# Substitutions in a minibinder against a response regulator receiver domain

The binder covers two helices and neighbouring loops on its target, a response regulator receiver domain-containing protein from an unclassified Mucilaginibacter. This surface mixes nonpolar side chains with acidic ones.

Target: METIMVQEADAATLDVVTTALQMEGYRVCSLTDTNENALEMIRRYHPKLVLLDCWLRHHSDKQISHWIKSHFPRLPVIALSSDKQIDQEYHKLGFDGYLKKPFDMEVLYRVTQTYLHRRRKRHPMAEPA

Starting binder, 63 residues: DIPEKEALYQRLVKIRDNFLAFIEKYGPNAKYGGGEYAELSLEQVELGVSDAYRRLQKAKAAQ

A model of the two together, with the target as the first chain:
């Protein structure tokens, strides 16, 4: 059973994503905080995919995604964002891909399957919303 | 497993209902935790509920 870590500050969205991924048969580690426990949770639970809440208006050099990629370079990290420009910005923020809010649940499942079954990434695909 | 899918679906319905009660009390433009507007979060929750319902009905039809 593969483990997915999800960090999302919006509790309703976190519960929806958590429940949907559990229905797909995944174990889910859920966090509302952006910084304090993410690396510890990755070391403890060994997730195969990380979904992170992303706000482009925050300082990009303080994104937790850069810290995760520096410690776990092969761990896929996907941005969850309502920002219109996430499709243009995600890669330089350290993300391997993105989900633009609000997203269809089928898009969530497709993205998770794509990154869970891929070890070599050459063309991370942006999913149309 | 149909009982498991039913339980997860009902959890999402409860989340939606609680969120609708929040909007009724504070308005659709009130911020819900984490800085998101309630209307955006409701849209995401409704997508989740609709998907869970569809998947549950599909599983019931296959049994």
């Amino acid at each position: 059973m593969e483990t997915i870590m999800v960090q999302e500050a919006d509790a309703a969205t976190l519960d929806v994503v958590t429940t949907a991924l559990q229905m797909e048969g995944y174990r889910v580690c859920s966090l509302t905080d952006t910084n304090e426990n993410a690396l510890e949770m990755i070391r403890r639970y060994h997730p195969k995919l990380v979904l992170l809440d992303c706000w482009l208006r925050h300082h990009s050099d303080k994104q937790i995604s850069h810290w995760i990629k520096s410690h776990f370079p092969r761990l896929p990290v996907i941005a969850l964002s309502s920002d219109k420009q996430i499709d243009q910005e995600y890669h330089k923020l350290g993300f391997d891909g993105y989900l633009k809010k609000p997203f269809d649940m089928e898009v969530l499942y497709r993205v998770t399957q794509t990154y869970l079954h891929r070890r070599r990434k050459r063309h991370p695909m942006a999913e149309p919303a | 497993d149909i009982p498991e899918k039913e339980a997860l679906y009902q959890r999402l319905v409860k989340i939606r209902d609680n969120f609708l009660a929040f909007i009724e009390k504070y308005g659709p433009n009130a911020k819900y935790g984490g800085g998101e507007y309630a209307e955006l979060s409701l849209e995401q929750v409704e997508l989740g509920v609709s998907d869970a319902y569809r998947r549950l009905q599909k599983a019931k039809a296959a049994q």

All structures and binding changes here come from computational prediction, not measurement. Each mutant is built from and compared with the incumbent, the best design so far, and its substitutions carry forward only if it takes that place.

## Asp51 to Asn

Problem: Does the Asp51 to Asn mutant show enhanced predicted affinity over the incumbent?

Solution: No, predicted affinity is greatly diminished. Asp51, on binder helix 2, touches target Met105 and hydrogen-bonds to target Tyr109. The similarly sized Asn yields no reliable pose, suggesting that the carboxylate matters.

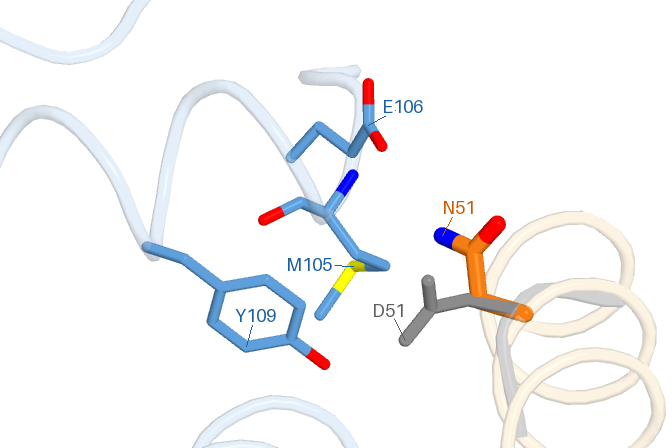
Asp51 (gray) to Asn (orange), overlaid on the earlier pose, with target Met105, Glu106 and Tyr109 (blue). In every panel, a dashed line is a polar contact in that particular model; the text follows the consensus of the predictions, so the two can differ.

## Leu47 to Gln

Problem: Does Leu47 to Gln bring about stronger predicted binding?

Solution: No, modelled binding weakens sharply. Leu47, on binder helix 2, rests against target Pro102. With Gln the binder's placement becomes uncertain, perhaps because an amide poorly suits the nonpolar proline ring.

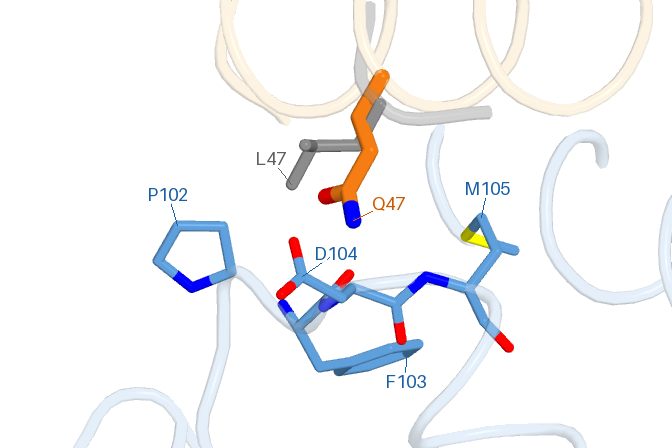
Leu47 to Gln, overlaid on the earlier pose beside target Pro102 and Phe103.

## Gly35 to Val and Arg55 to Tyr

Problem: Do Gly35 to Val and Arg55 to Tyr confer improved recognition of the target?

Solution: No, predicted recognition worsens. Binder loop position 35 makes no lasting contact either way. On helix 2, Arg55 forms a salt bridge with target Glu24 and hydrogen bonds with target Tyr109 and the Met23 backbone. Tyr only touches target Met105, and the binder's Asp51 also loses target Tyr109. These losses may explain the result, though neither substitution is tested alone.

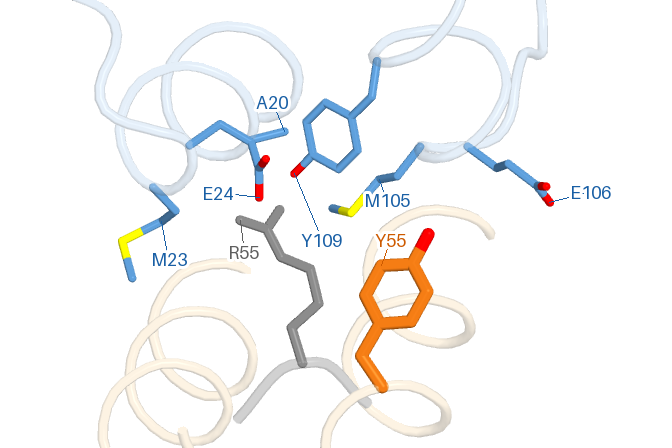
Arg55 to Tyr, with target Met23, Glu24, Met105 and Tyr109.

## Gln44 to Thr

Problem: Does the Gln44 to Thr mutant hold the target more tightly?

Solution: Seemingly not; its predicted grip loosens. Gln44 reaches from binder helix 2 across target Pro102 to hydrogen-bond with the Phe103 backbone. Thr may be too short to do this, although its pose is unreliable.

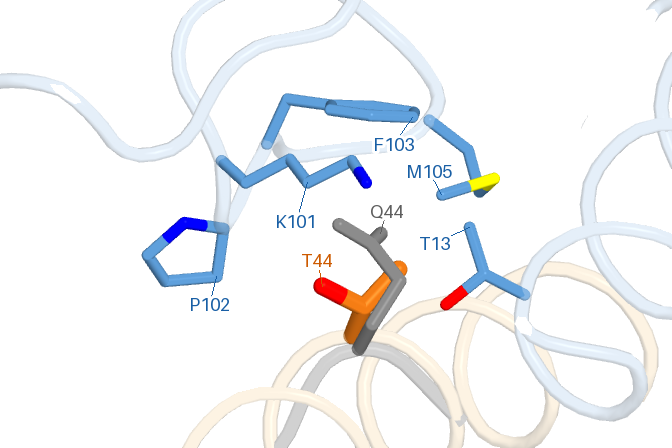
Gln44 to Thr, with target Pro102 and Phe103.

## Gly48 to Tyr and Arg55 to Gln

Problem: How does pairing Gly48 to Tyr with Arg55 to Gln change binding?

Solution: It severely erodes predicted binding. Gly48, on binder helix 2, only grazes target Val16 and Met105. A ring may not fit there, and Gln55 lacks the charge to pair with target Glu24. The mutant has no dependable pose, and either substitution could be responsible.

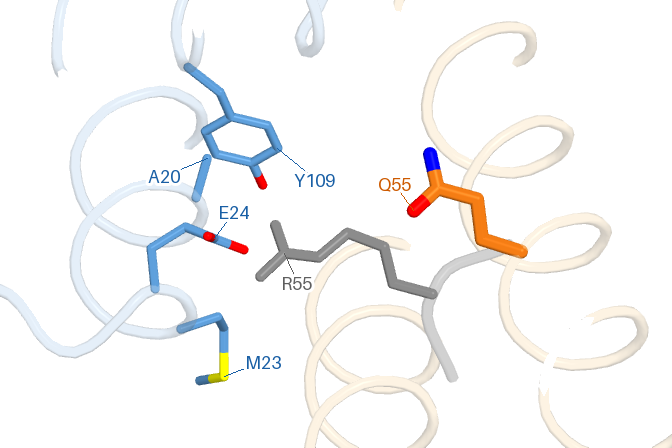
Arg55 to Gln, with target Met23, Glu24 and Tyr109.

## Glu43 to Val and Gln44 to Arg

Problem: Would you expect Glu43 to Val with Gln44 to Arg to destabilise the complex?

Solution: Yes, it is predicted to be much less stable. Both original residues lie against target Pro102, and the mutant finds no convincing placement. Losing Gln44's hydrogen bond to the target backbone is a plausible cause, but Val43 may contribute.

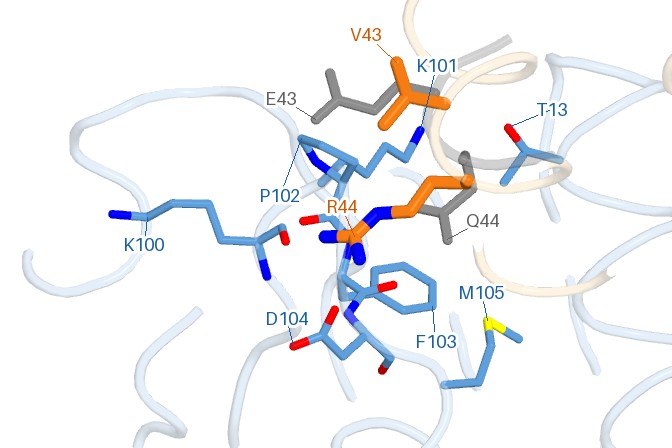
Glu43 to Val and Gln44 to Arg, overlaid on the earlier pose near target Pro102 and Phe103.

## Ser41 to Val

Problem: Does the Ser41 to Val mutant show enhanced predicted affinity?

Solution: Yes, predicted affinity is enhanced, and this mutant becomes the incumbent. On binder helix 2, Val trades serine's hydrogen bond to target Asp10 for packing, while binder Lys31 gains a salt bridge to that aspartate. Binder Arg11 also picks up target Thr19 and Gln22, so the benefit may be partly indirect.

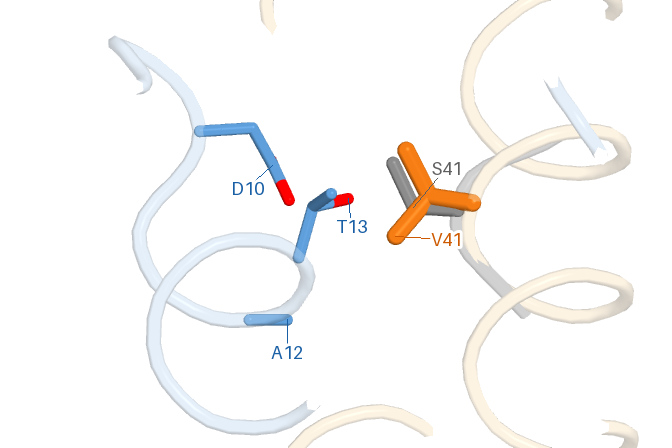
Ser41 to Val, with target Asp10, Ala12 and Thr13.

## Val41 to Asn and Ala52 to Tyr

Problem: Do Val41 to Asn and Ala52 to Tyr bring about stronger predicted binding?

Solution: No, modelled binding weakens greatly. These helix 2 positions still touch target Asp10 and Met23, respectively, but the binder's Lys31 salt bridge disappears and its Tyr37 leaves target Trp55. Other contacts form, so neither the cause nor the responsible substitution is clear.

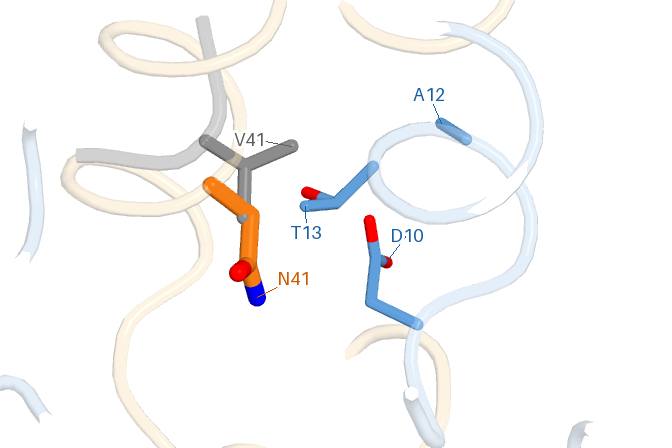
Val41 to Asn, with target Asp10, Ala12 and Thr13.

## Asp51 to Lys

Problem: Does Asp51 to Lys confer improved recognition?

Solution: No, predicted recognition is far worse. Binder Asp51 sits near target Glu106, so a positive charge might seem attractive, yet Lys gives no trustworthy pose. As with Asn, the carboxylate's hydrogen bond to target Tyr109 probably matters more than relieving repulsion.

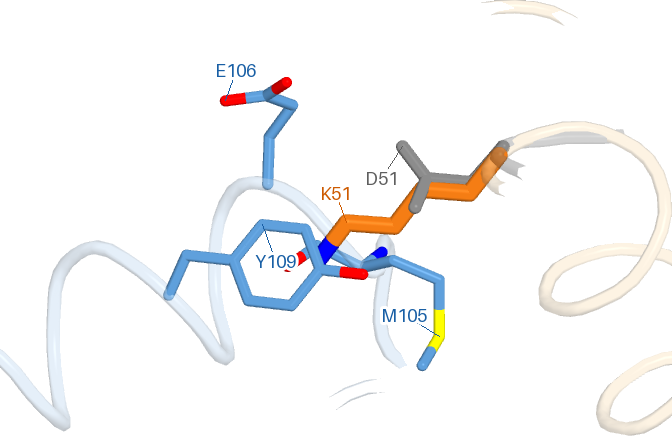
Asp51 to Lys, overlaid on the earlier pose beside target Met105, Glu106 and Tyr109.

## Glu43 to Lys

Problem: Does the Glu43 to Lys mutant hold the target more tightly?

Solution: Seemingly not; its predicted grip stays similar, and the incumbent stands. Both side chains lean on target Pro102, suggesting that this contact is indifferent to charge.

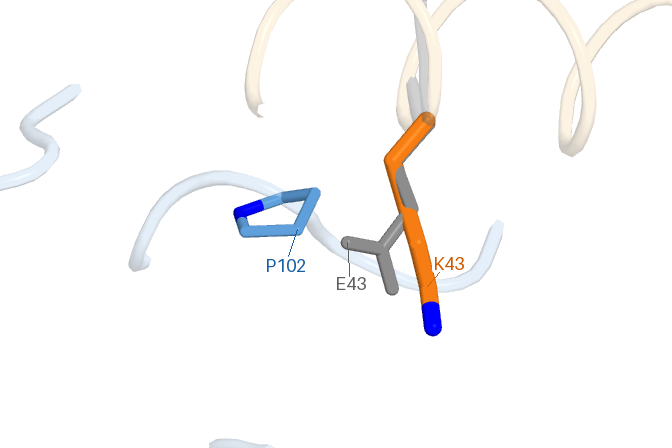
Glu43 to Lys, with target Pro102.

## Leu8 to Tyr

Problem: How does Leu8 to Tyr change binding?

Solution: It boosts predicted binding and is carried forward. Leu8, on binder helix 1, touches target Thr19 and Met23. Tyr keeps both and adds Ala20, so the larger ring appears to cover more of this target helix. Binder Arg55 also gains a hydrogen bond to target Tyr109.

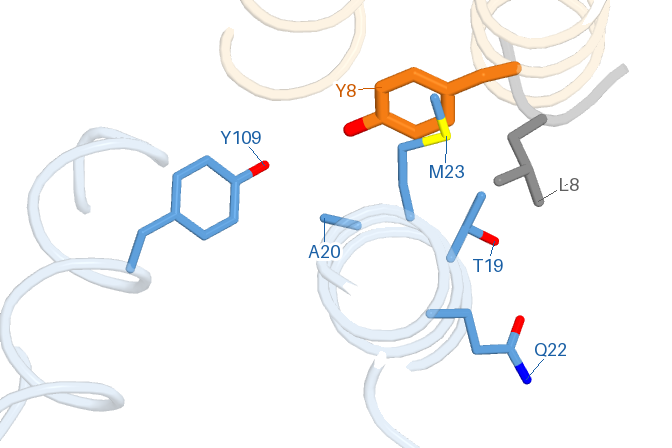
Leu8 to Tyr, with target Thr19, Ala20 and Met23.

## Leu12 to Phe and Tyr32 to Gly

Problem: Would you expect Leu12 to Phe with Tyr32 to Gly to destabilise the complex?

Solution: No, it is predicted to be stabilised, and both substitutions are kept. On binder helix 1, Phe retains leucine's contacts with target Val16 and Thr19 and adds Ala20 and Met23. Binder Tyr8 and Arg11 gain hydrogen bonds to target Gln22, while loop position 32 loses one to target Asp10. Broader packing may outweigh that loss, though this mutant cannot separate the two substitutions.

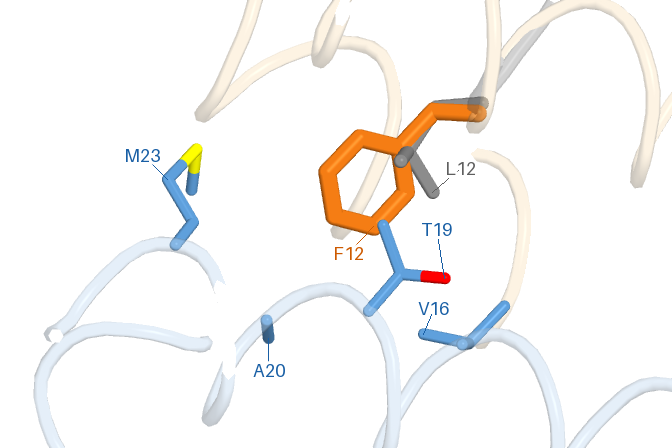
Leu12 to Phe, with target Val16, Thr19, Ala20 and Met23.

## Phe12 to Tyr

Problem: Does the Phe12 to Tyr mutant show enhanced predicted affinity?

Solution: No, predicted affinity is greatly diminished, and the pose becomes uncertain. Binder Phe12 occupies a largely nonpolar patch between target Val16 and Met23, where an added hydroxyl may lack room or a hydrogen-bonding partner.

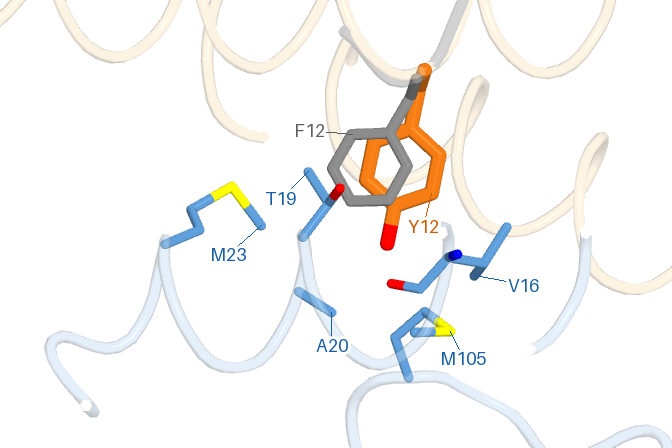
Phe12 to Tyr, overlaid on the earlier pose beside target Val16, Ala20 and Met23.

## Arg55 to Pro

Problem: Does Arg55 to Pro bring about stronger predicted binding?

Solution: No, modelled binding weakens drastically, leaving no credible pose. Proline cannot replace arginine's salt bridge to target Glu24, and it probably distorts binder helix 2 as well.

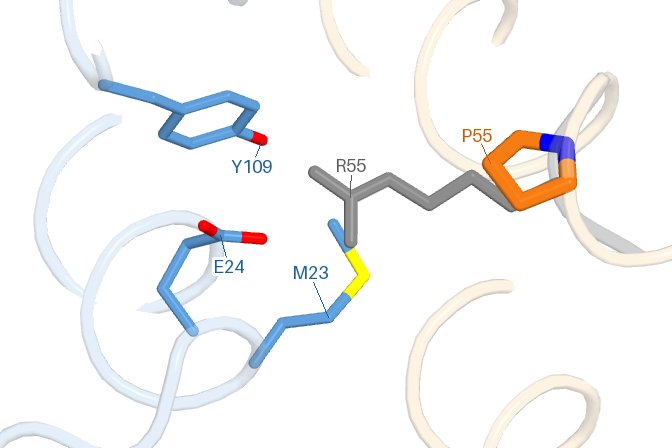
Arg55 to Pro, overlaid on the earlier pose near target Met23, Glu24 and Tyr109.

## Glu43 to Gln

Problem: Does Glu43 to Gln confer improved recognition?

Solution: No; predicted recognition is essentially unaffected, so the binder keeps Glu43. Neutral Gln preserves the contact with target Pro102, again implying that charge matters little here.

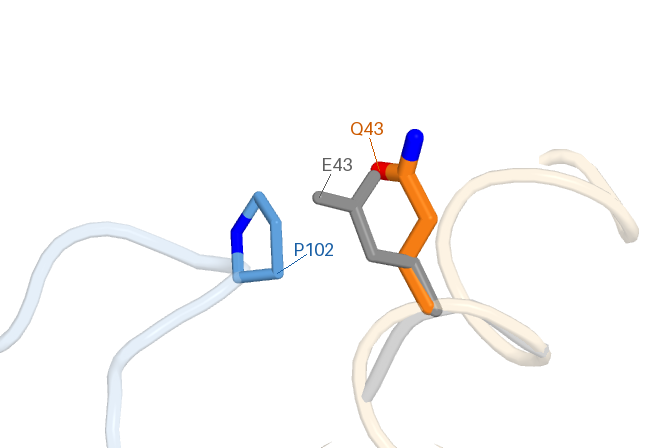
Glu43 to Gln, with target Pro102.

## Tyr8 to Leu and Leu47 to Arg

Problem: Does the mutant with Tyr8 to Leu and Leu47 to Arg hold the target more tightly?

Solution: Seemingly not; its predicted grip loosens greatly. Leu8 keeps target Met23 but loses Thr19 and Gln22. Arg47 adds a hydrogen bond to the target's Pro102 backbone and a salt bridge to its Asp104. These gains may not repay the lost ring and the cost of partly burying a charge, but each substitution's share is unknown.

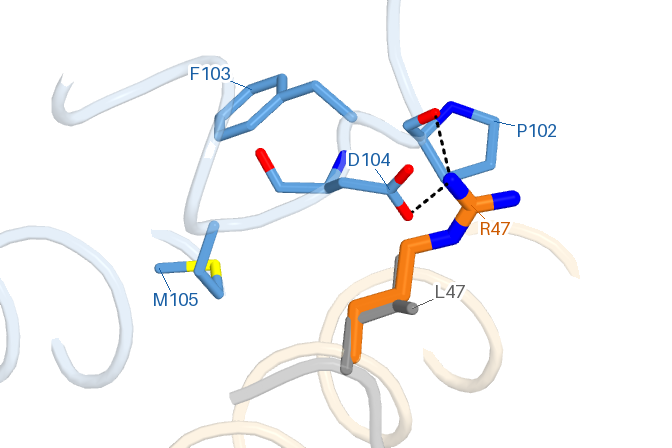
Leu47 to Arg, with target Pro102, Phe103 and Asp104.

## Leu40 to Asp

Problem: How does Leu40 to Asp change binding?

Solution: It severely erodes predicted binding. Leu40, on binder helix 2, lies against target Lys101 and Pro102. Despite the nearby lysine, Asp gives no reliable placement, suggesting that this site favors nonpolar packing.

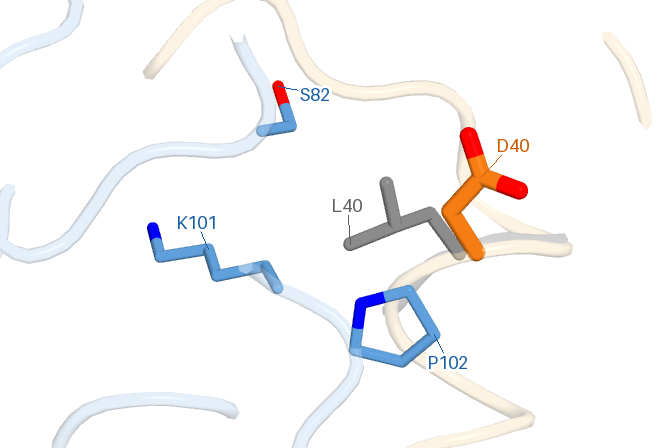
Leu40 to Asp, with target Ser82, Lys101 and Pro102.

## Phe12 to Leu

Problem: Would you expect Phe12 to Leu to destabilise the complex?

Solution: Yes, it is predicted to be much less stable. The binder shifts, its Leu12 makes no lasting contact, and its hydrogen bonds to target Gln22 vanish. Because binder Gly32 remains, this isolates the value of Phe12 in the incumbent, although Leu did reach the target in earlier designs carrying Tyr32.

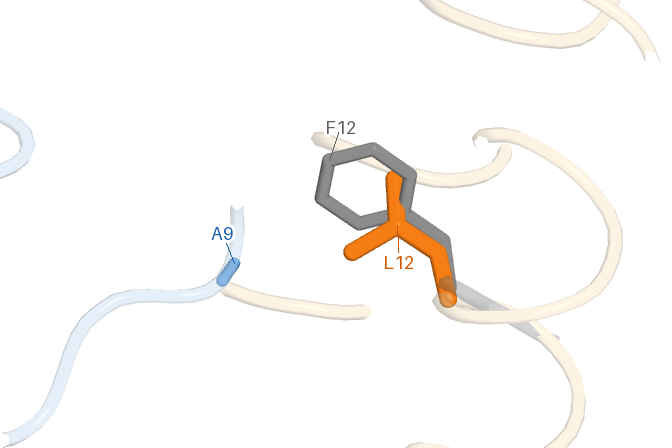
Phe12 to Leu, with the old binder overlaid on the new pose and target Ala9 drawn.

## What this target wants from a binder

The best design overall is: DIPEKEAYYQRFVKIRDNFLAFIEKYGPNAKGGGGEYAELVLEQVELGVSDAYRRLQKAKAAQ

It carries Leu8 to Tyr, Leu12 to Phe, Tyr32 to Gly and Ser41 to Val. It is predicted to bind far better than the start, with a confidently modelled interface.

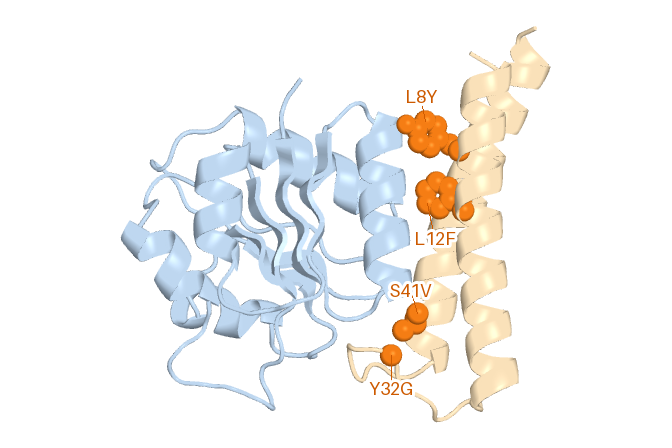
The final complex, with the target pale blue, the binder pale orange and side chains that differ from the start as orange spheres.

On binder helix 1, the predictions favor aromatic residues, Tyr8 and Phe12, covering the target helix from Val16 to Met23. On binder helix 2, they favor nonpolar Leu40 and Leu47 around target Pro102, and Val41 beside target Asp10. They also favor three polar anchors on that binder helix: Gln44 for the target's Phe103 backbone, Asp51 for its Tyr109 and Arg55 for its Glu24. Binder position 43 accepts Glu, Lys or Gln.

Within the binder, the predictions disfavor Tyr or Leu in place of Phe12, Asp at 40, Thr at 44, Gln at 47, Asn or Lys at 51 and Pro at 55. Bulky rings at 48 and 52 also look risky, although that evidence comes only from paired substitutions.